One tryptophan gives this site its character: it lies in a cysteine-rich loop, close to several lysines and arginines, with a β-sheet surface beside it. It belongs to a TFIIS-type domain-containing protein from Archaea, and the binder studied against it was an antibody Fv made of a VH and a VL chain. Both the structures and the binding outcomes reported here were computed from modelled complexes; none was measured. Residues are numbered sequentially along each chain.

Target sequence: MVREKLNTRNRISNWMKVATREQVIRALRKVFEENRVISSQKRLRELVSSYLKKGEEVYHVSEERLRKLAIKEKLATVEIYSREGNPEKILAKCPVCGSNLDKIKNLTIWGGEVTIEYVCQTCGYWSGKKKRIPTKYVFHALSR

Starting antibody: VH: QVQLQESGPGLVKPSETLSLTCTVSGYSITSDYHWNWIRQPFGKGLEWMGYINYEGATLFNPSLKNRVTISRDTSKNQFSLKLSSVTAADTAVYYCARTTERRAMAYWGQGTTVTVSS VL: DIQMTQSPSSLSASVGDRVTITCRASQDDHVFFNWYQQKPGKAPKLLIYYISRLESGVPSRFSGSGSGTDYTFTISSLQPEDIATYFCQQSGIFLRTFGGGTKLEIK

Co-folded model of the target and the binder:
Amino acid sequence: MVREKLNTRNRISNWMKVATREQVIRALRKVFEENRVISSQKRLRELVSSYLKKGEEVYHVSEERLRKLAIKEKLATVEIYSREGNPEKILAKCPVCGSNLDKIKNLTIWGGEVTIEYVCQTCGYWSGKKKRIPTKYVFHALSR
Amino acid sequence: QVQLQESGPGLVKPSETLSLTCTVSGYSITSDYHWNWIRQPFGKGLEWMGYINYEGATLFNPSLKNRVTISRDTSKNQFSLKLSSVTAADTAVYYCARTTERRAMAYWGQGTTVTVSS
Amino acid sequence: DIQMTQSPSSLSASVGDRVTITCRASQDDHVFFNWYQQKPGKAPKLLIYYISRLESGVPSRFSGSGSGTDYTFTISSLQPEDIATYFCQQSGIFLRTFGGGTKLEIK
């Protein structure tokens, strides 16, 4: 009796799944075909979760995963709202999409180089001497 | 209401230095953004020449880097272009423009024509 | 050296026509891709940035799309005031590169 109830709960938890990359991309494509502007990560997650729900199956998908896939798969561009942060962190990866950051450099009169900005060519994130900390994302569909 | 206005001589002799100034109103050139120079030969396309940013750092088009200098006078809210050793090929309309964080030029001056002729 | 190939170099169309202009950019897939309109005797005007996003006040008949190296600018229904030269532009790390332009005329 008790053992069977525990097994039933385990089977129910085994039916909650993490969506595969291909499932997420398919859902994102459909969402952006129908929604030209999505005003937040929360709203994007709500829309994608709705498309992934099938019968009794429920899929978990994080806001960060959705944002990064939407950008990397060229399904949307992002409008990034930011605040200034501490200058102490050196940025190697884009905090918005995870792509490598490019350095914009100036040559000194004496032949050296100095980095003046970091920029993400994939999503448009940038940081100068002060780190820019993303606080809000608005998604703009790239679909036809 | 950000406005940019180019000024400078309309005629420059070959081998001399072309010098232009962009006067900015409605926004401080030290606050943000890239402050660009672009040129356009008559009936032809646009060529980006370089910028000076809000911190005074410069970046130049590699095809022009040995001839182009961009500087600023923050007390007058102006930035300036010098192009050395000019030839007839440098005859063009010269524009100043502001790049936003989107790396798009939303604000342009009306342009000034510079003719290189003896 | 980043090269931009914009085509066609000139185009004639009738009022109401759908007009399409293309640019082939560098092989890098960059979000900083813009379109400008330049009317005779005037400075360029920004129409589209971030590939497809309309600048404020730009009519909805203008649109942009593309990815990778191929980008498209479309006017869905040509109006008489759209007579202009159109330029694509990619803003790379060290270089802002404009396409050669497309001169658009009304038949």

In the starting model, VH covered the tryptophan, Trp126, along with Glu117 and Lys129. VL covered the neighbouring loop from Cys120 to Gly124 and the strand containing Thr77. This starting antibody was the first baseline, and each mutant was compared with the best design found up to that point.

## VH Arg103Glu + VL Phe32Pro

This mutant reversed a charge in CDR-H3 and removed an aromatic ring from CDR-L1. In the baseline, VH Arg103 formed a salt bridge with target Glu117 and rested against Val119. VL Phe32 lay against Val119, Gln121 and Gly124. The paired change was predicted to hurt binding badly, and the baseline was retained. The model offered no reliable placement for either new residue, so no new contacts could be read. Glutamate facing Glu117 would be expected to repel it, and proline cannot replace phenylalanine's ring, but the pair does not show which substitution mattered more.

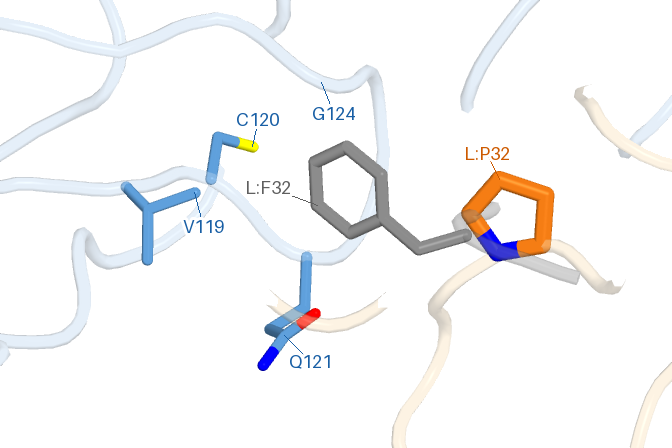
VL Phe32Pro laid onto the earlier design's pose, with the old side chain in gray, the new one in orange and target residues Val119, Cys120, Gln121 and Gly124 in blue. Dashes in these pictures mark polar contacts in a single prediction; the text counts only contacts that most of the models share.

## VL Arg53Phe

This substitution in CDR-L2 exchanged a long, charged side chain for an aromatic one. VL Arg53 had hydrogen-bonded to Thr77 and to the backbone of Val78 while also touching His140. The mutant was assessed for binding to the target, and was predicted to bind far less strongly than the baseline, which stayed in place. Phe53 kept only the His140 contact. On VH, Tyr51 gained a hydrogen bond to Glu117, and Tyr54 gained one to Glu84 as well as contact with Trp126. The likely reason for the loss is that phenylalanine's side chain cannot hydrogen-bond to the strand as arginine's did.

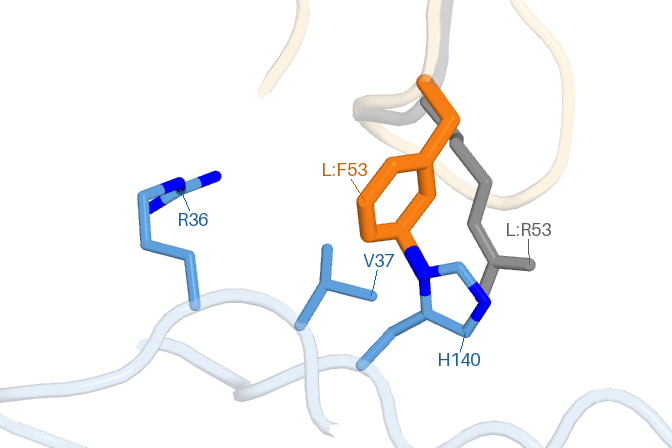
VL Arg53Phe, with the old binder laid onto the new pose, near target residues Arg36, Val37 and His140.

## VL Phe32Ile + VL Ile93Tyr

Here an aromatic residue in CDR-L1 became aliphatic, while an aliphatic residue in CDR-L3 became aromatic. VL Phe32 had covered Val119, Gln121 and Gly124; VL Ile93 had nestled against Asp102, Ile104 and Gln121. Binding was predicted to go down with this pair, and the baseline was unchanged. Ile32 kept only marginal contact with Gly124, and Tyr93 touched Val119 and Gln121 but no longer Asp102 or Ile104. The whole pose shifted: the VH Arg103 salt bridge to Glu117 and the VL Val31 backbone hydrogen bond with Gln121 both disappeared, although VH His34 and Tyr51 made new contacts. A poorer fit of the swapped shapes is plausible, but the two effects cannot be separated.

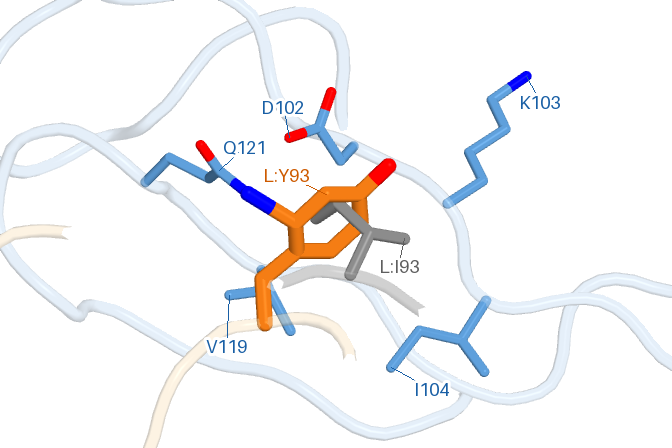
VL Ile93Tyr near target residues Asp102, Lys103, Ile104, Val119 and Gln121.

## VL Arg53Lys

This substitution kept the positive charge in CDR-L2 but replaced arginine's broad guanidinium group with a single amine. At stake were the hydrogen bonds of Arg53 to Thr77 and to the Val78 backbone, and its contact with His140. The change was predicted to hurt binding, so the baseline kept its arginine. Lys53 still touched His140, but neither hydrogen bond was modelled, while VH His34 came into contact with Glu117. Positive charge alone therefore seems insufficient here; the lost hydrogen bonding is the likelier explanation.

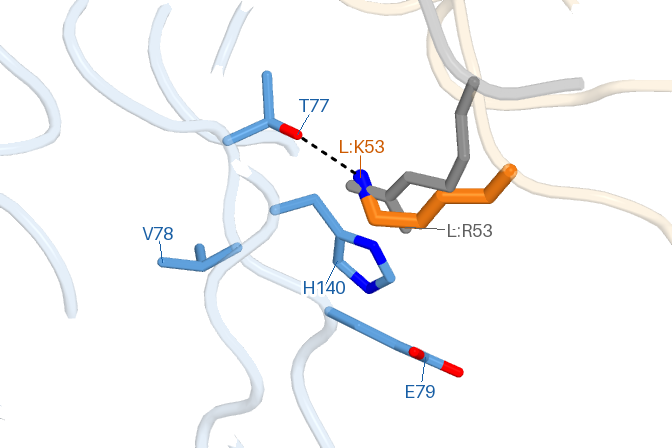
VL Arg53Lys near target residues Thr77, Val78, Glu79 and His140.

## VH Thr58Asp

This substitution placed a negative charge in CDR-H2. VH Thr58 had used its backbone, rather than its side chain, to hydrogen-bond to Asn106. Tested for binding to the target, the mutant was predicted to bind about as strongly as the baseline, which was not replaced. Asp58 held no lasting contact with the target. Elsewhere on VH, Asp32 met Trp126, His34 met Glu117, and Tyr54 hydrogen-bonded to the backbone of Ile116. These gains may have offset the lost hydrogen bond.

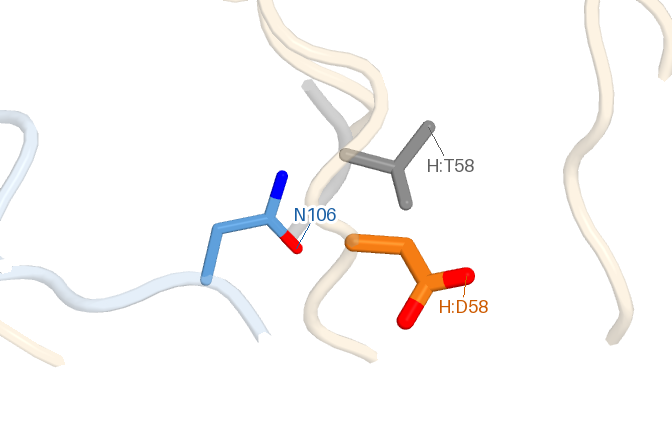
VH Thr58Asp near target residue Asn106.

## VL Val31Gly

This substitution removed the side chain of a CDR-L1 residue. VL Val31 had touched Thr77, Thr122 and Cys123, and its backbone had paired with that of Gln121. Binding was predicted to go down, and the baseline kept its valine. Gly31 had no stable contact with the target, and the pose shifted. The VH Arg103 salt bridge to Glu117, the contact between VL Phe32 and Val119, and the VL Arg53 hydrogen bond to Thr77 were all lost, despite new contacts from VH His34 and Tyr51. Without valine's hydrophobic side chain, this part of VL probably had too little to hold it against the loop.

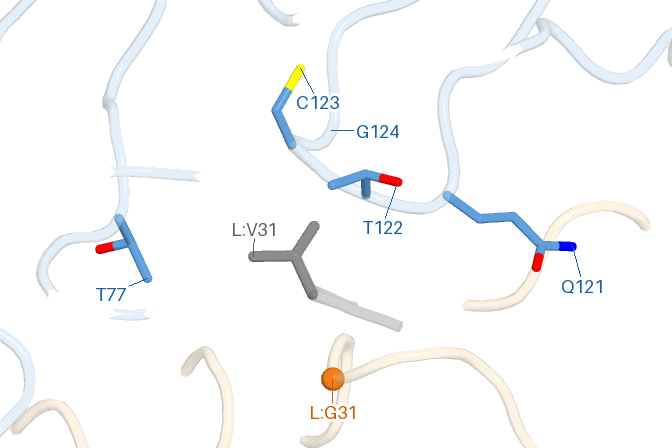
VL Val31Gly near target residues Thr77, Gln121, Thr122, Cys123 and Gly124.

## VL Val31Thr

The same position was then changed to threonine, which is close to valine in size but carries a hydroxyl group. The contacts at risk were again those with Thr77, Thr122 and Cys123, plus the backbone pairing with Gln121. The change was predicted to hurt binding severely, and valine stayed in the baseline. No dependable pose emerged, so the fate of those contacts is unknown. The added polarity may suit this spot poorly, but the model does not explain why threonine fared worse than glycine.

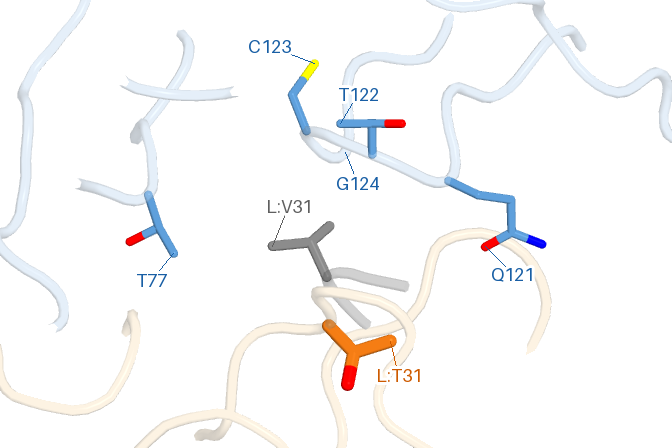
VL Val31Thr near target residues Thr77, Gln121, Thr122, Cys123 and Gly124.

## VH Tyr54Met

This substitution replaced an aromatic residue in CDR-H2 with a flexible, hydrophobic one. VH Tyr54 had made only glancing contact with Glu117, Trp126 and Gly128. On binding to the target, the mutant was predicted to be about as strong as the baseline, which stood. Met54 rested against Glu117, Gly128 and Lys129. VH Asn53 gained a hydrogen bond to Glu117, and Asp32 and His34 gained contacts too, but the VH Arg103 salt bridge to Glu117 was lost. The gains and the loss may have cancelled out.

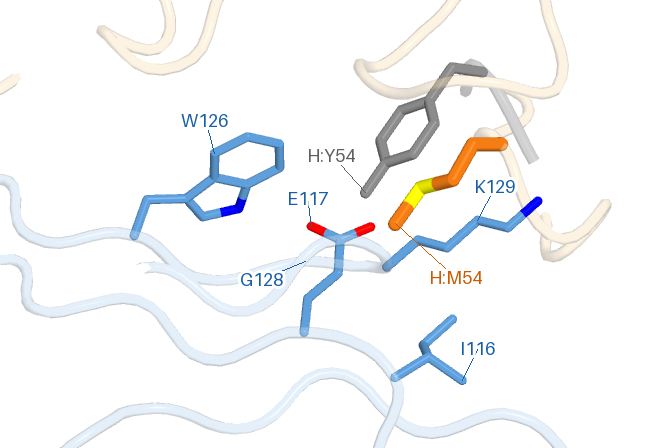
VH Tyr54Met near target residues Ile116, Glu117, Trp126, Gly128 and Lys129.

## VL Phe32Asn

This substitution put a small, polar amide in place of the CDR-L1 aromatic ring that lay over Val119, Gln121 and Gly124. Binding was predicted to drop sharply, and phenylalanine remained in the baseline. The model could not place Asn32 with confidence, so its contacts are unknown. Asparagine offers much less hydrophobic surface than phenylalanine, which is the probable cause.

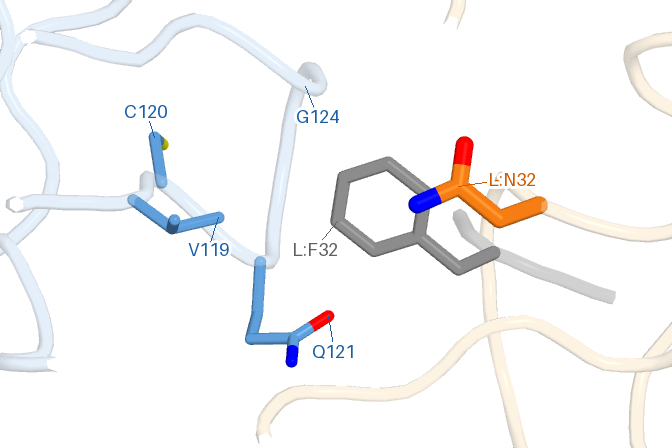
VL Phe32Asn near target residues Val119, Cys120, Gln121 and Gly124.

## VL His30Leu

This substitution exchanged a polar ring in CDR-L1 for an aliphatic side chain. VL His30 had rested against Gln121. The change was predicted to hurt binding, and the baseline was kept. Leu30 found no lasting partner on the target. The VL Val31 backbone hydrogen bond with Gln121 and its contact with Cys123 were also lost, as was the contact between VH Glu55 and Lys129. Leucine's side chain cannot hydrogen-bond, so it is probably a poor match for the polar Gln121.

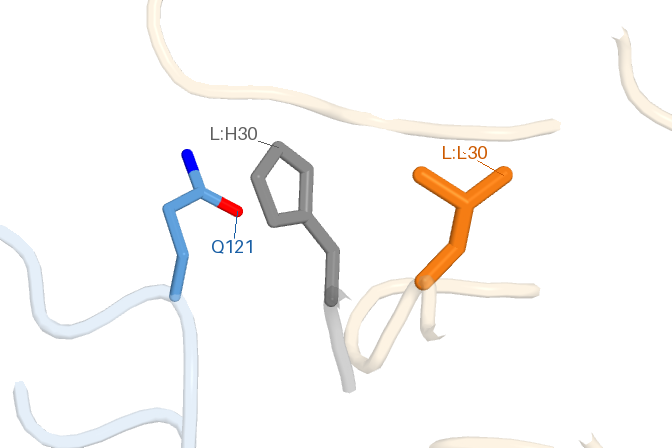
VL His30Leu near target residue Gln121.

## VH Arg103Ile

This substitution tested the CDR-H3 arginine by itself, replacing its charge with an aliphatic side chain. VH Arg103 had formed the salt bridge with Glu117 and touched Val119. The mutant's binding to the target was predicted to be about as strong as the baseline's, so the baseline stayed. Ile103 kept no stable contact. VH Tyr51, however, hydrogen-bonded to Glu117, and His34 met Trp126, while VL Arg53 lost its hydrogen bond to the Val78 backbone. Tyr51 may have compensated by engaging Glu117 in arginine's place.

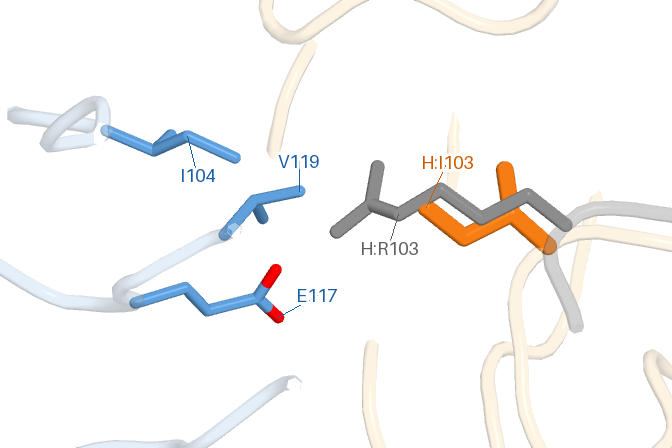
VH Arg103Ile near target residues Ile104, Glu117 and Val119.

## VL Phe32Leu

This substitution kept the CDR-L1 position hydrophobic but removed its aromatic ring. VL Phe32 had spanned Val119, Gln121 and Gly124. Binding was predicted to go down, and the baseline was retained. Leu32 touched only Gly124, although VH His34 and Asn53 gained contacts with Glu117. Leucine probably lacks the broad, flat surface needed to cover the same patch.

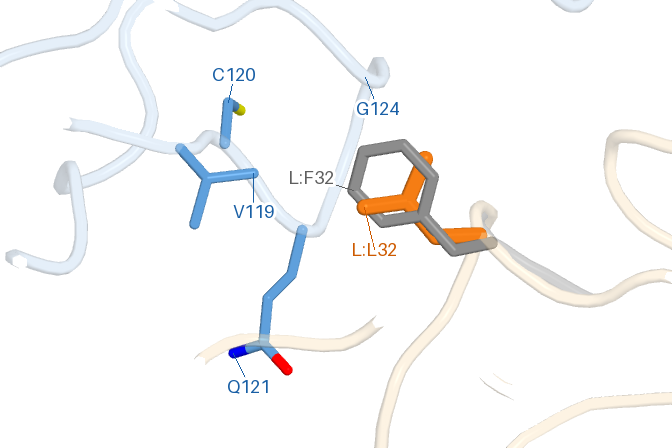
VL Phe32Leu near target residues Val119, Cys120, Gln121 and Gly124.

## VH Tyr54Ser

This substitution cut the CDR-H2 tyrosine down to a small hydroxyl-bearing side chain. The tyrosine's contacts with Glu117, Trp126 and Gly128 had been slight. The change was predicted to do essentially nothing to binding, and the baseline was unaltered. Ser54 made no lasting contact. Since the tyrosine had contributed little contact in this pose, there was probably little to lose.

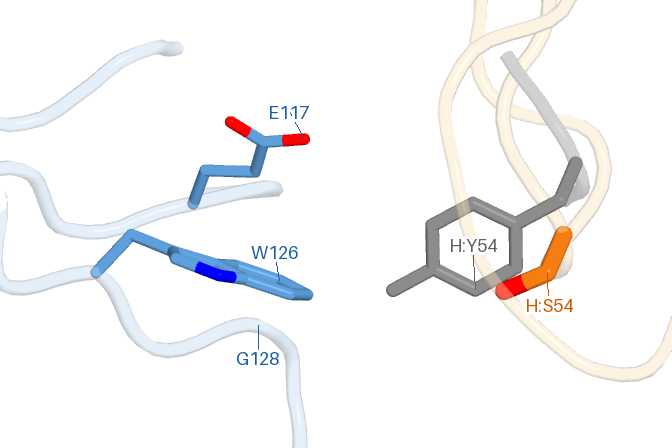
VH Tyr54Ser near target residues Glu117, Trp126 and Gly128.

## VL Arg53Asn

This substitution replaced the CDR-L2 arginine with a short, neutral amide. The arginine's hydrogen bonds to Thr77 and the Val78 backbone, and its contact with His140, were again in question. Assessed for binding to the target, the mutant was predicted to bind more strongly than the baseline. Arg53Asn was therefore carried forward as the new baseline. Asn53 kept the hydrogen bond to Thr77 and the His140 contact, and VH Arg103 came to rest against Trp126. A compact polar group seems to suit this spot, although the contacts do not fully explain the gain over arginine.

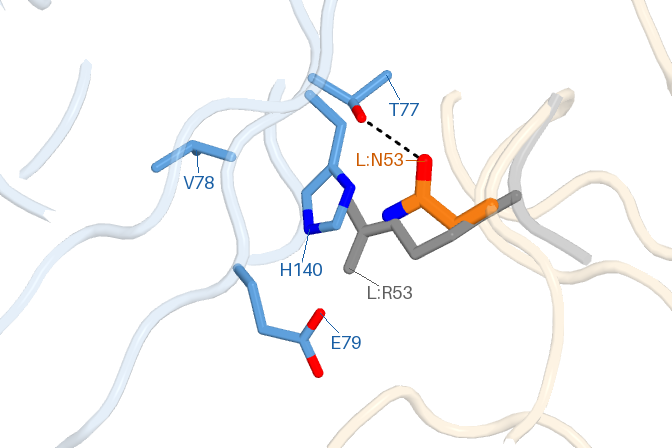
VL Arg53Asn near target residues Thr77, Val78, Glu79 and His140.

## VH Arg102Tyr + VL Asp29Gly

This mutant, built on the Asn53 baseline, removed a charge from each chain. VH Arg102, in CDR-H3, had formed a salt bridge with Glu79, and VL Asp29, in CDR-L1, had formed one with Lys74. Binding was predicted to fall steeply, and the baseline was unchanged. Neither new residue could be placed reliably. Neither tyrosine nor glycine can form those salt bridges, which probably contributed, but the separate effects remain unknown.

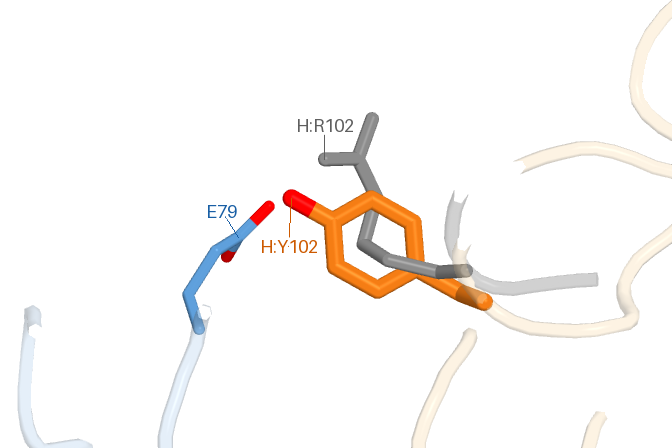
VH Arg102Tyr laid onto the earlier design's pose, near target residue Glu79.

## VL His30Asn + VL Tyr50Gly

This mutant placed an amide in CDR-L1 and removed a large side chain at the edge of CDR-L2. VL His30 had rested against Gln121, and VL Tyr50 against Thr77. The pair was predicted to help binding, and both substitutions joined Arg53Asn in the baseline. Asn30 hydrogen-bonded to Gln121 and stayed in contact with it; Gly50 only grazed Thr77. On VH, Asp32 met Lys129, Tyr33 hydrogen-bonded to Arg132, and Tyr54 hydrogen-bonded to the Ile116 backbone, while Arg102 lost its salt bridge with Glu79. The amide's match to Gln121 is a plausible contributor, but the share owed to Gly50 is unknown.

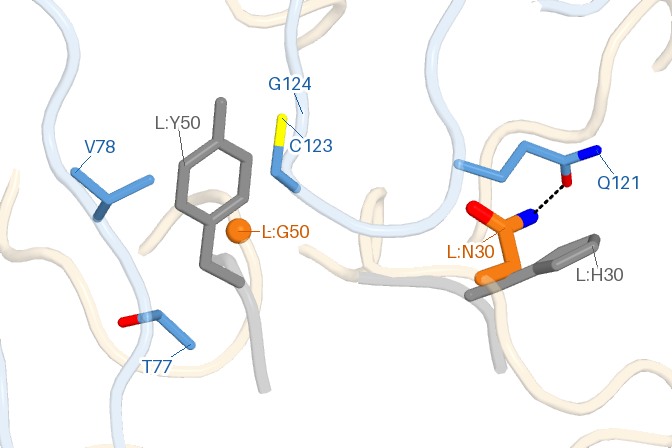
VL Tyr50Gly and VL His30Asn near target residues Thr77, Val78, Gln121, Cys123 and Gly124.

## The best design and what the target favors

The best design overall carried VL His30Asn, Tyr50Gly and Arg53Asn, and was predicted to bind far more strongly than the starting antibody.

Final antibody: VH: QVQLQESGPGLVKPSETLSLTCTVSGYSITSDYHWNWIRQPFGKGLEWMGYINYEGATLFNPSLKNRVTISRDTSKNQFSLKLSSVTAADTAVYYCARTTERRAMAYWGQGTTVTVSS VL: DIQMTQSPSSLSASVGDRVTITCRASQDDNVFFNWYQQKPGKAPKLLIYGISNLESGVPSRFSGSGSGTDYTFTISSLQPEDIATYFCQQSGIFLRTFGGGTKLEIK

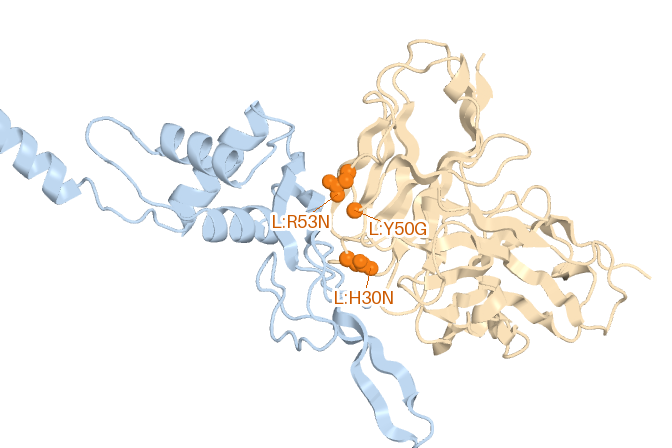
The whole final complex, with the target in pale blue, the binder in pale orange and the side chains that differ from the start as orange spheres.

The predictions favor a VL that fits closely against the Cys120–Gly124 loop. Position 32 calls for a phenylalanine over Val119, Gln121 and Gly124: leucine weakened predicted binding, asparagine did so severely, and the pairs containing isoleucine or proline also lost. Position 31 favors valine over both glycine and threonine. Position 30, facing Gln121, favors a polar side chain: leucine lost, while asparagine gained alongside Tyr50Gly. At position 53, a short amide that can hydrogen-bond to Thr77 was preferred to arginine, lysine or phenylalanine. Isoleucine at position 93 is best kept, though tyrosine there was tried only together with a change at position 32.

VH appeared more forgiving. Positions 54 and 58 accepted their substitutions with little predicted effect, and Arg103 could become isoleucine; glutamate there was tried only beside Phe32Pro, so its own cost is unknown. In the final model, Asp32 formed a salt bridge with Arg132 and Glu101 touched both Trp126 and Arg132, which suggests keeping acidic side chains near this basic edge, though neither residue was varied. VH Arg102 and VL Asp29 are also safer left alone, since replacing them together was predicted to be very costly.